# Sequence changes at the interface between a helical minibinder and a tetratricopeptide repeat protein

The target is a tetratricopeptide repeat family protein from *Orientia tsutsugamushi*, a fold built from repeated pairs of helices. The site poses a mixed chemical problem. Isoleucine and leucine side chains offer a greasy surface that rewards close nonpolar packing, but tyrosines, asparagines and acidic residues interrupt it, and these penalize a partner that buries them without compensation. A binder must cover the first kind of surface while accommodating the second.

All structures and binding outcomes described here were computed by a structure prediction model; none was measured in the laboratory.

Target sequence: MRLGYIQEAIENYDIAIRYRPNYSEAYYNKGFTLAFLGQLQKAIEHFDLAIKYDPNDATAYCNKGYVLSMLKRYSEAIESCNLAIKYNLNCAEAYYRRGIIFEKLGKHQDAIKNYDIAININLILLKIILKKEYH

Starting minibinder sequence (88 residues): SKEELDKLAARAIIFTIALLIDAGVPDDFIEELLKKVKKVVKEKFYKKIVKAVEKQKKIPPEERIPPPPGTEKRIEKVKEKLKEILEL

Modelled complex:
């Protein structure tokens, strides 16, 4: 993503927030963009606002967990992944990220278990969607 | 809906290919997978998948988080299953 597109994206999200201050998707998208820019604490703040206005959004919890892990706040990161899984049991990405955290904590067996869950969910989902959708 | 299923498939493909990249699967295998993906998804989702894959490739290998030791056979299983799924 070019820097110019990133600047325009942030400006558009800020405009959307100004006209609709409870627009969860705009906070989520801004949080994601801030994380890409390395502004990790601000990304968490915007993911928290996205969650405030849409508390069932597994994606926001999952990406918050990722950013917390980058900040080495592993207990909070695991809890955020757990909430992502709570709101979407088939969120393979949340299991994958939780596995990464366990690996960083030296808990190899827990990491392998979470990678296995993520892989199996993802491959089963693809088989169902692509096989049935193309016939 | 059809649109929602297409989005879900695209995310699952991105996740699986990103996992293979992090595991050190060679770029030529990834490019072959992308050729097969192009045949089975709508163009707008293919473009999103390619963009996400290019982003993942830009992560230096030393900054990637490979799967835990002892998962090598599982990675080979992922490669085989993804090829099988994409050819159906």
């Amino acid at each position: 993503m070019r820097l110019g597109y990133i600047q325009e994206a942030i400006e558009n999200y800020d405009i959307a927030i100004r006209y609709r201050p409870n627009y969860s998707e705009a906070y989520y998208n801004k949080g994601f963009t801030l994380a890409f820019l390395g502004q990790l604490q601000k990304a968490i703040e915007h993911f928290d606002l996205a969650i405030k206005y849409d508390p069932n959004d597994a994606t926001a919890y999952c990406n918050k967990g990722y950013v917390l892990s980058m900040l080495k706040r592993y207990s909070e990161a695991i809890e955020s992944c757990n909430l992502a899984i709570k709101y979407n049991l088939n969120c393979a990405e949340a299991y994958y990220r939780r596995g990464i955290i366990f690996e960083k904590l030296g808990k190899h067996q827990d990491a392998i278990k979470n990678y296995d869950i993520a892989i199996n969910i993802n491959l089963i989902l693809l088989k169902i969607i692509l096989k049935k959708e193309y016939h | 809906s059809k649109e929602e299923l297409d989005k879900l498939a695209a995310r699952a493909i991105i996740f699986t290919i990103a996992l293979l990249i992090d595991a050190g699967v060679p770029d030529d295998f990834i490019e072959e997978l992308l050729k097969k993906v192009k045949k089975v998804v709508k163009e707008k989702f293919y473009k999103k998948i390619v963009k996400a894959v290019e982003k993942q490739k830009k992560i230096p290998p030393e900054e990637r988080i490979p799967p835990p030791p002892g998962t090598e056979k599982r990675i080979e299983k992922v490669k085989e299953k993804l090829k099988e799924i994409l050819e159906l």

In the starting model, binder helix 1 supplied much of the contact. Leu5 and Ala9 lay against target Ile129, Ala12 and Ile13 against Leu126, and Phe15 and Leu19 reached Tyr96. A proline-rich loop covered target residues from Ile100 to Tyr115, and helix 4 ran past Asp116, Ile119 and Leu126. This design was the first incumbent. Each variant below was compared with the incumbent of its time.

## F15H + P66F

Phe15, on binder helix 1, rested against target Ala92, Tyr96, Ala118 and Asn122. Pro66, in the loop, came only marginally near Tyr115. The variant placed histidine at the first position and phenylalanine at the second.

Per the model, F15H + P66F probably did not alter affinity for the target, and the incumbent was retained. His15 kept only Tyr96, whereas Phe66 gained Tyr96 and Tyr115 as the binder shifted. The new aromatic contacts in the loop may have offset those lost on helix 1.

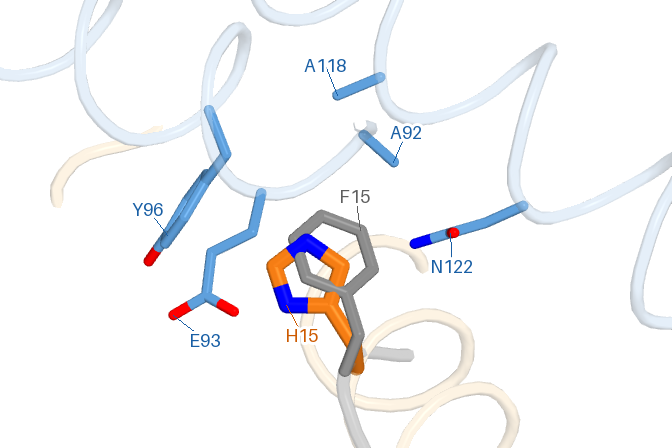
Close-up of F15H, with the old side chain in gray, the new one in orange and target residues Ala92, Glu93, Tyr96, Ala118 and Asn122 in blue. Here and below, any dashes link polar atoms that lie close in one sampled model; a bond that most other predictions lack is treated as absent in the text.

## K55E + V78N

Lys55, on binder helix 3, lay at the margin of target Phe32 and Phe36. Val78, on helix 4, sat against Ile119. The changes reversed the charge at position 55 and put a polar amide at position 78.

K55E + V78N was predicted to weaken binding to the target greatly, so the incumbent stayed. The model did not settle on a placement for this variant, leaving no new contacts to read. A polar side chain facing Ile119 is a plausible contributor, but the two changes were not separated.

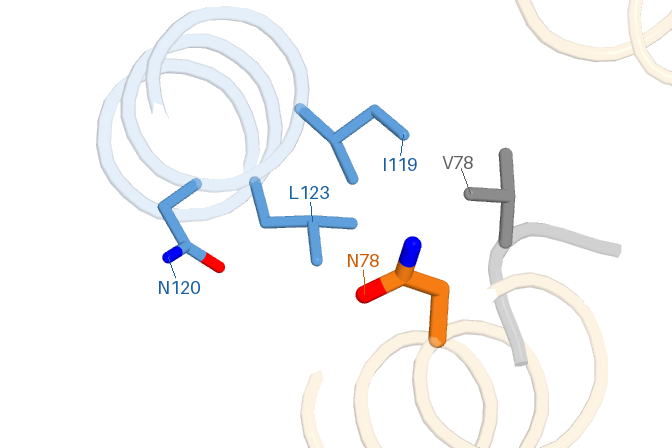
Close-up of V78N, with target residues Ile119, Asn120 and Leu123.

## I65T + L88Q

Ile65, in the binder loop, lay against target Ile100, and Leu88, at the C-terminus, against Lys131. Both were exchanged for polar residues.

With I65T + L88Q in the sequence, affinity was predicted to be higher, and the variant became the incumbent. Thr65 kept the contact with Ile100, while Gln88 left Lys131 and only grazed Tyr134. These contacts do not explain the gain, nor do they show which change produced it.

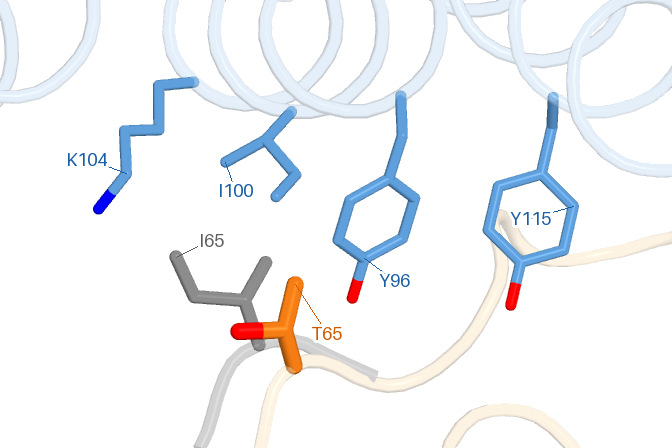
Close-up of I65T, with target residues Tyr96, Ile100, Lys104 and Tyr115.

## L19F

Leu19, on binder helix 1, touched target Tyr115 and Ile119. The variant replaced it with the larger, aromatic phenylalanine.

The L19F variant's predicted grip on the target was about as tight as before, and the incumbent was kept. Phe19 held Ile119 but not Tyr115. Phe15 gained Ile119, while Pro68 lost Ala111. The added bulk probably brought little because it produced no additional contact at position 19 itself.

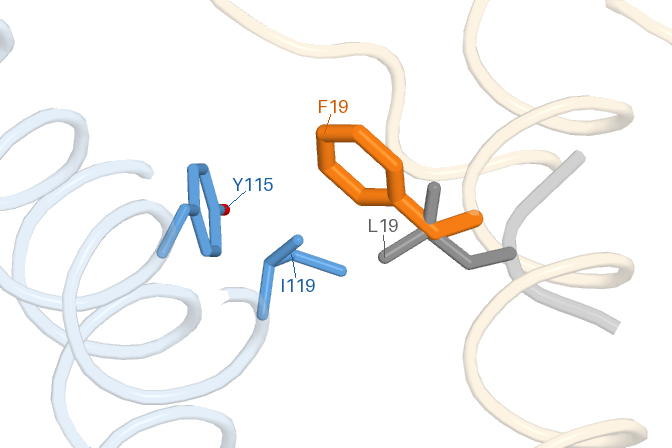
Close-up of L19F, with target residues Tyr115 and Ile119.

## K7E + A12I + R74L + V78I

Lys7, on binder helix 1, had no lasting contact with the target. Ala12, on the same helix, lay against target Asn122 and Leu126. On helix 4, Arg74 packed against Ile112 and Asp116 and formed a salt bridge with Asp116, while Val78 met Ile119. The variant reversed the charge at position 7, enlarged positions 12 and 78, and made position 74 nonpolar.

Per the model, K7E + A12I + R74L + V78I probably boosted affinity for the target, and it became the incumbent. The binder shifted, and Ile12 now met Leu125 and Ile129. Leu74 stayed beside Asp116 without the salt bridge, Ile78 kept Ile119, and Glu7 remained free of the target. Larger nonpolar side chains may have helped, but the credit cannot be divided among the four changes.

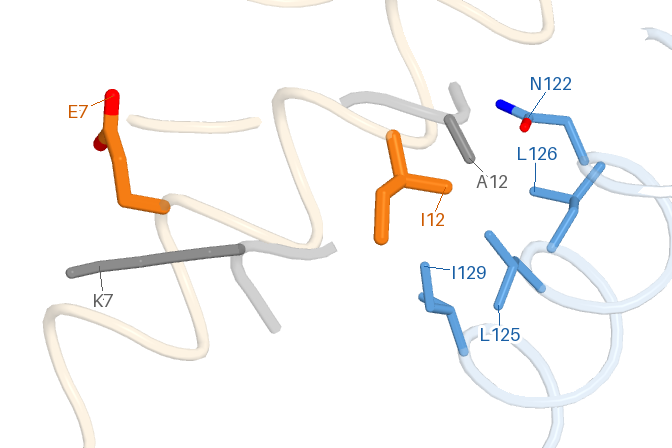
Close-up of A12I and K7E, with target residues Asn122, Leu125, Leu126 and Ile129.

## A9M + L20K + K36M + P68Y

Ala9, on binder helix 1, lay against target Ile129 and Tyr134; Leu20, on the same helix, was marginal to Ile119 and Leu123. Lys36, on helix 2, packed against Leu130, and loop Pro68 against His108 and Ile112. The changes introduced two methionines, a lysine and a tyrosine.

A9M + L20K + K36M + P68Y was predicted to weaken binding to the target severely, and the incumbent stayed. No reliable placement emerged. Extra bulk at positions 9 and 68 may have been hard to fit, though the four changes cannot be told apart.

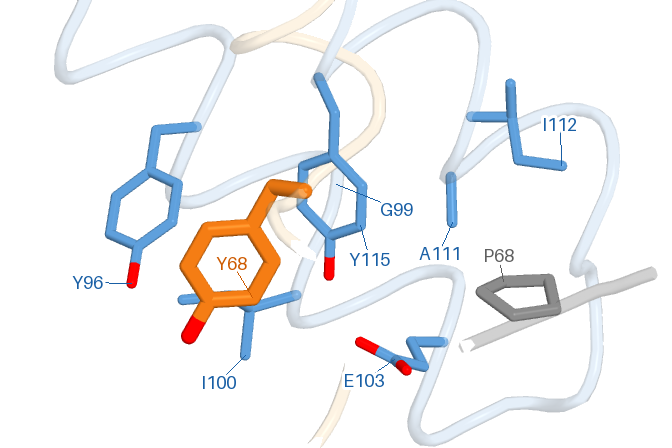
Close-up of P68Y, with the variant laid onto the earlier design's pose and target residues Tyr96, Gly99, Ile100, Glu103, Ala111, Ile112 and Tyr115 drawn.

## L19M

In the incumbent, binder Leu19 lay against target Tyr96, Ala118 and Ile119. Methionine is also nonpolar, but longer and more flexible.

With L19M in the sequence, affinity was predicted to be far lower, and the incumbent was retained. Met19 kept Tyr96 and Ile119 but lost Ala118. Nearby, Ile12 and Ile13 left Ile129 for Asn122 and Leu126 respectively, and Thr16 lost Asn122. These modest rearrangements do not account for so large a predicted loss.

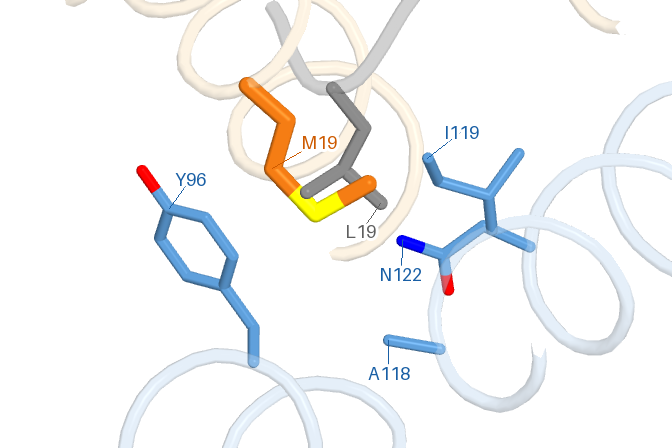
Close-up of L19M, with target residues Tyr96, Ala118, Ile119 and Asn122.

## P67I + E80K

Neither Pro67, in the binder loop, nor Glu80, on helix 4, had a stable contact with the target. The variant put isoleucine at position 67 and reversed the charge at position 80.

The P67I + E80K variant's predicted grip on the target was tighter than before, making it the incumbent. Both new residues still stood clear of the target, but the binder shifted: Leu5 and Leu8 gained Ile129, Ile12 exchanged Ile129 for Asn122, Ile13 lost Ile129, and Phe15 lost Ala92. Any benefit was therefore indirect, and the contacts do not reveal its cause.

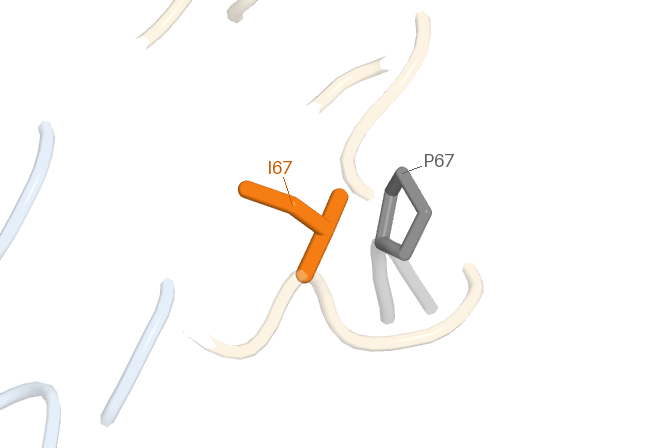
Close-up of P67I, with no target residue close enough to be drawn.

## I12R + I85D

Binder Ile12, on helix 1, lay against target Asn122, Leu125 and Leu126. Ile85, on helix 4, met Leu123, Leu126 and Lys127. Both were replaced by charged residues.

Per the model, I12R + I85D probably lowered affinity for the target by a wide margin, and the incumbent stayed. The variant had no dependable placement. Burying charge against leucines is costly, which offers a likely reason for the pair, although neither change was isolated.

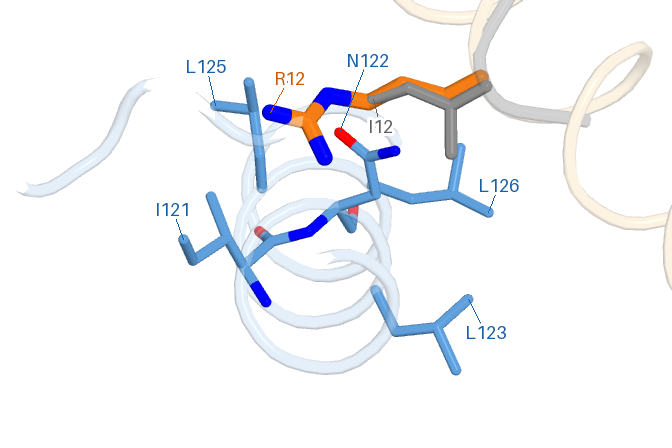
Close-up of I12R, with the variant laid onto the earlier design's pose and target residues Ile121, Asn122, Leu123, Leu125 and Leu126 drawn.

## L5V + I12A

Leu5, on binder helix 1, touched target Ile129 and Tyr134; Ile12 lay against Asn122, Leu125 and Leu126. Both were trimmed to smaller nonpolar residues.

L5V + I12A was predicted to leave binding to the target essentially unchanged, and the incumbent was kept. Val5 lost Tyr134, Ala12 lost Leu125, and Leu8 lost Ile129. In return, Phe15 gained Ala118 and Asn122, and Thr16 gained Ile119. These gains may have balanced the lost bulk.

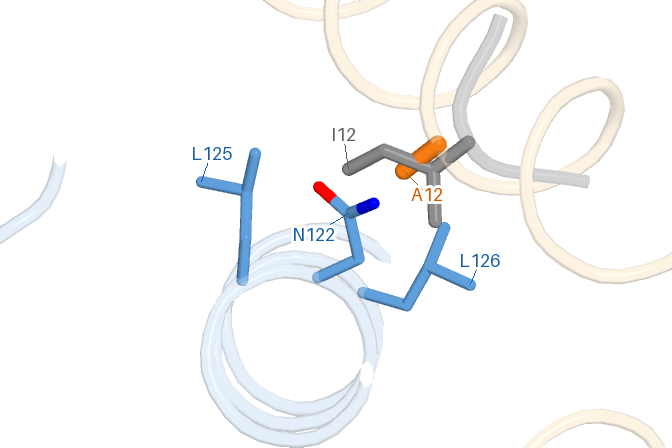
Close-up of I12A, with target residues Asn122, Leu125 and Leu126.

## P66V

In the incumbent, loop residue Pro66 packed against target Ile100 and Glu103, and its backbone hydrogen-bonded to Tyr115. Valine kept the position nonpolar but removed the proline ring.

With P66V in the sequence, affinity was predicted to be far lower, so the incumbent stayed. Val66 retained only Glu103, and neighboring Thr65 lost Tyr96 and Tyr115. Val40 gained Leu130, and Thr71 gained Ile112. The likely reason is the loss of loop contacts, including the backbone hydrogen bond.

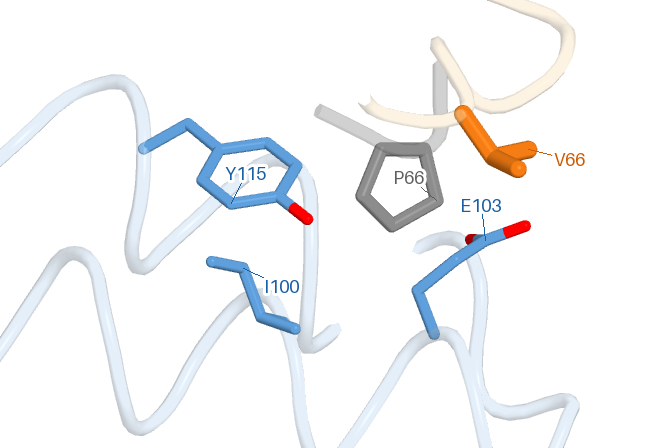
Close-up of P66V, with target residues Ile100, Glu103 and Tyr115.

## P68E

Binder Pro68 lay in the loop against target Glu103, His108, Ile112 and Tyr115. The variant introduced a negative charge there.

The P68E variant's predicted grip on the target was much looser than before, and the incumbent was retained. Glu68 kept His108 but sat close to the like-charged Glu103. Thr65 lost its packing and hydrogen bond with Tyr96, and Pro66 lost Ile100. Val40 gained Leu130, and Lys81 a hydrogen bond to Asn120. Repulsion from Glu103 is a likely contributor.

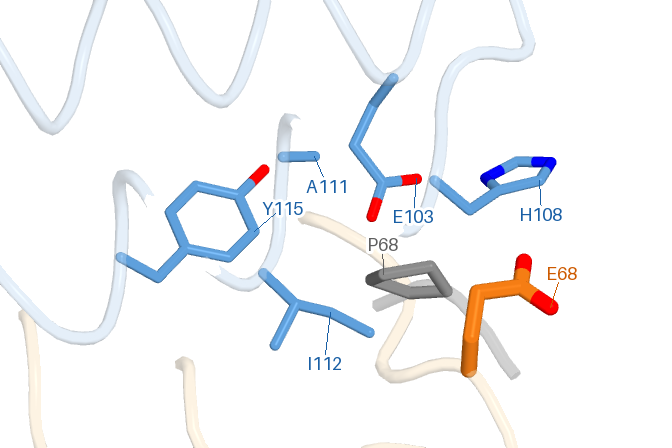
Close-up of P68E, with target residues Glu103, His108, Ala111, Ile112 and Tyr115.

## I12H + I78L

Binder Ile12 again faced target Asn122, Leu125 and Leu126, and Ile78, on helix 4, faced Ile119. The changes were to histidine and leucine.

Per the model, I12H + I78L probably lowered affinity for the target strongly, and the incumbent stayed. His12 kept all three contacts and added a hydrogen bond to Asn122; Leu78 kept Ile119 and gained Leu123. Thr16 and Phe15 also gained Asn122, Thr71 gained Ile112, and Ala9 lost Ile129. The contacts do not explain the drop, though a polar ring against leucines may carry a cost they do not show.

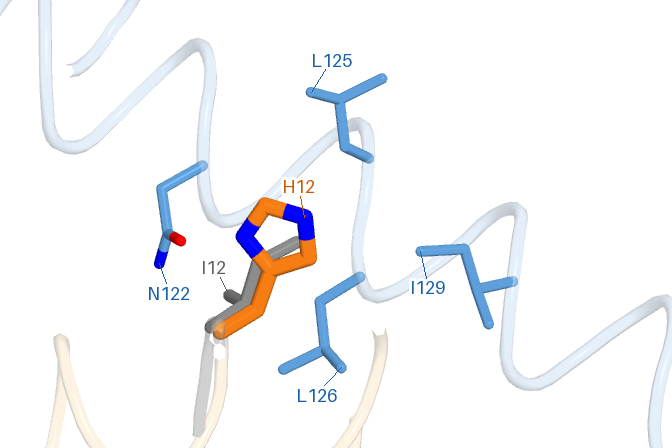
Close-up of I12H, with target residues Asn122, Leu125, Leu126 and Ile129.

## P66I + P68K + P69H + T71Y

Pro66 and Pro68 made the binder loop contacts described above, Pro69 lay against target His108, and Thr71, at the start of helix 4, was marginal to Ile112. All four were changed together.

P66I + P68K + P69H + T71Y was predicted to weaken binding to the target greatly, leaving the incumbent in place. Ile66 kept only Tyr115, and Lys68 had no lasting contact. His69 hydrogen-bonded to Glu103, while Tyr71 hydrogen-bonded to Glu103 and His108 and packed against His108, Ile112 and Tyr115. Thr65 lost Tyr96, and Val40 gained Leu130. The new polar contacts apparently did not repay the loss of the proline packing.

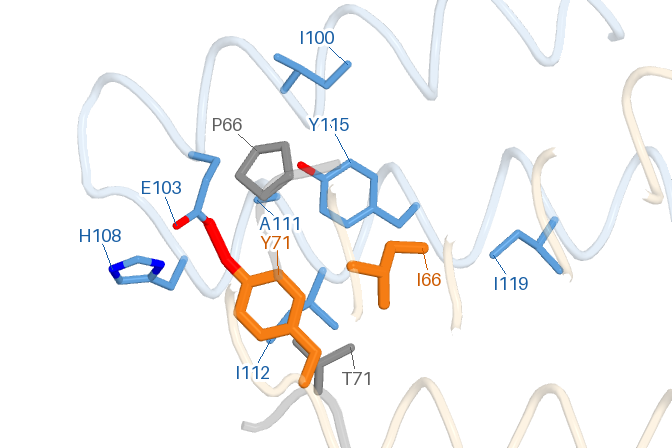
Close-up of T71Y and P66I, with target residues Ile100, Glu103, His108, Ala111, Ile112, Tyr115 and Ile119.

## L19F in the later incumbent

This change had been examined in an earlier background. Here, binder Leu19 touched only target Ile119.

With L19F in the sequence, affinity was predicted to be higher, and the variant became the incumbent. Phe19 met both Tyr115 and Ile119, although Lys77 lost a hydrogen bond to Asn120. The larger aromatic side chain probably helped by reaching Tyr115, a contact it had not made in the earlier background.

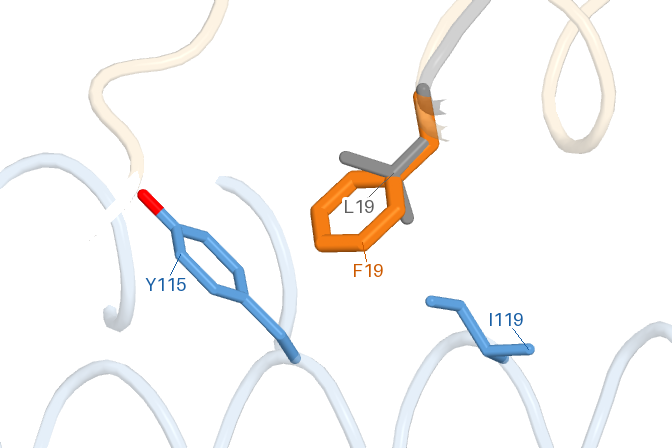
Close-up of L19F, with target residues Tyr115 and Ile119.

## A9H + F19R + T71V + L86D

Ala9 lay against target Ile129, Phe19 against Tyr115 and Ile119, and Thr71 against Ile112; Leu86, on binder helix 4, was marginal to Leu130. The variant introduced histidine, arginine, valine and aspartate, respectively.

The A9H + F19R + T71V + L86D variant's predicted grip on the target was far looser than before, and the incumbent was retained. The model gave no trustworthy placement. Putting charge where Phe19 had met Ile119 is a plausible cause, but the changes were not separated.

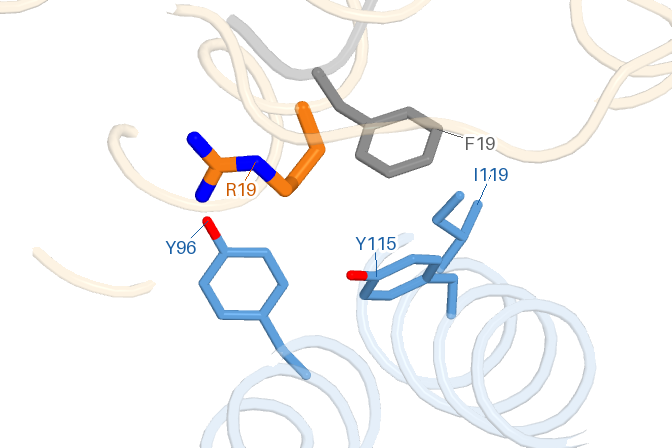
Close-up of F19R, with target residues Tyr96, Tyr115 and Ile119.

## The final design

The best design was the L19F variant of the later incumbent. It carried K7E, A12I, L19F, I65T, P67I, R74L, V78I, E80K and L88Q, and its predicted affinity was far higher than that of the starting design.

Final minibinder sequence: SKEELDELAARIIIFTIAFLIDAGVPDDFIEELLKKVKKVVKEKFYKKIVKAVEKQKKIPPEERTPIPPGTEKLIEKIKKKLKEILEQ

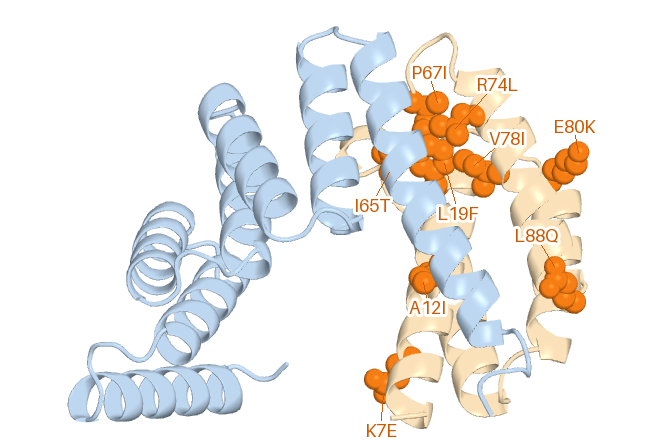
The whole final complex, with the target in pale blue, the binder in pale orange and the side chains that differ from the start shown as orange spheres.

## What this target wants from a binder

The predictions favor a nonpolar face on binder helix 1. Leu5, Leu8, Ala9, Ile12 and Ile13 cover target Leu125, Leu126 and Ile129, with Asn122 at the edge. Position 12 should remain aliphatic: alanine was tolerated alongside L5V, whereas arginine and histidine appeared only in pairs that fell sharply. Position 19 favors phenylalanine when it can reach both Tyr115 and Ile119; methionine alone was costly. Position 15 is less settled, since histidine there was neutral alongside P66F.

In the loop, Pro66 and Pro68 deserve protection once they are engaged with the target, because P66V and P68E were each strongly unfavorable alone. Negative charge near target Glu103 is best avoided. Thr65 suits its place between Tyr96 and Tyr115, though its benefit was never separated from that of L88Q.

On helix 4, the final model places Leu74 by Tyr115 and Asp116, Ile78 on Ile119, and Ile85 among Leu123, Leu126 and Lys127. Nonpolar side chains are the safer choice at these positions, although the evidence comes from combined changes. Lys77 adds a salt bridge with Asp116. More broadly, a new hydrogen bond did not guarantee a better prediction, and residues clear of the target still accompanied gains, so contacts alone are an incomplete guide.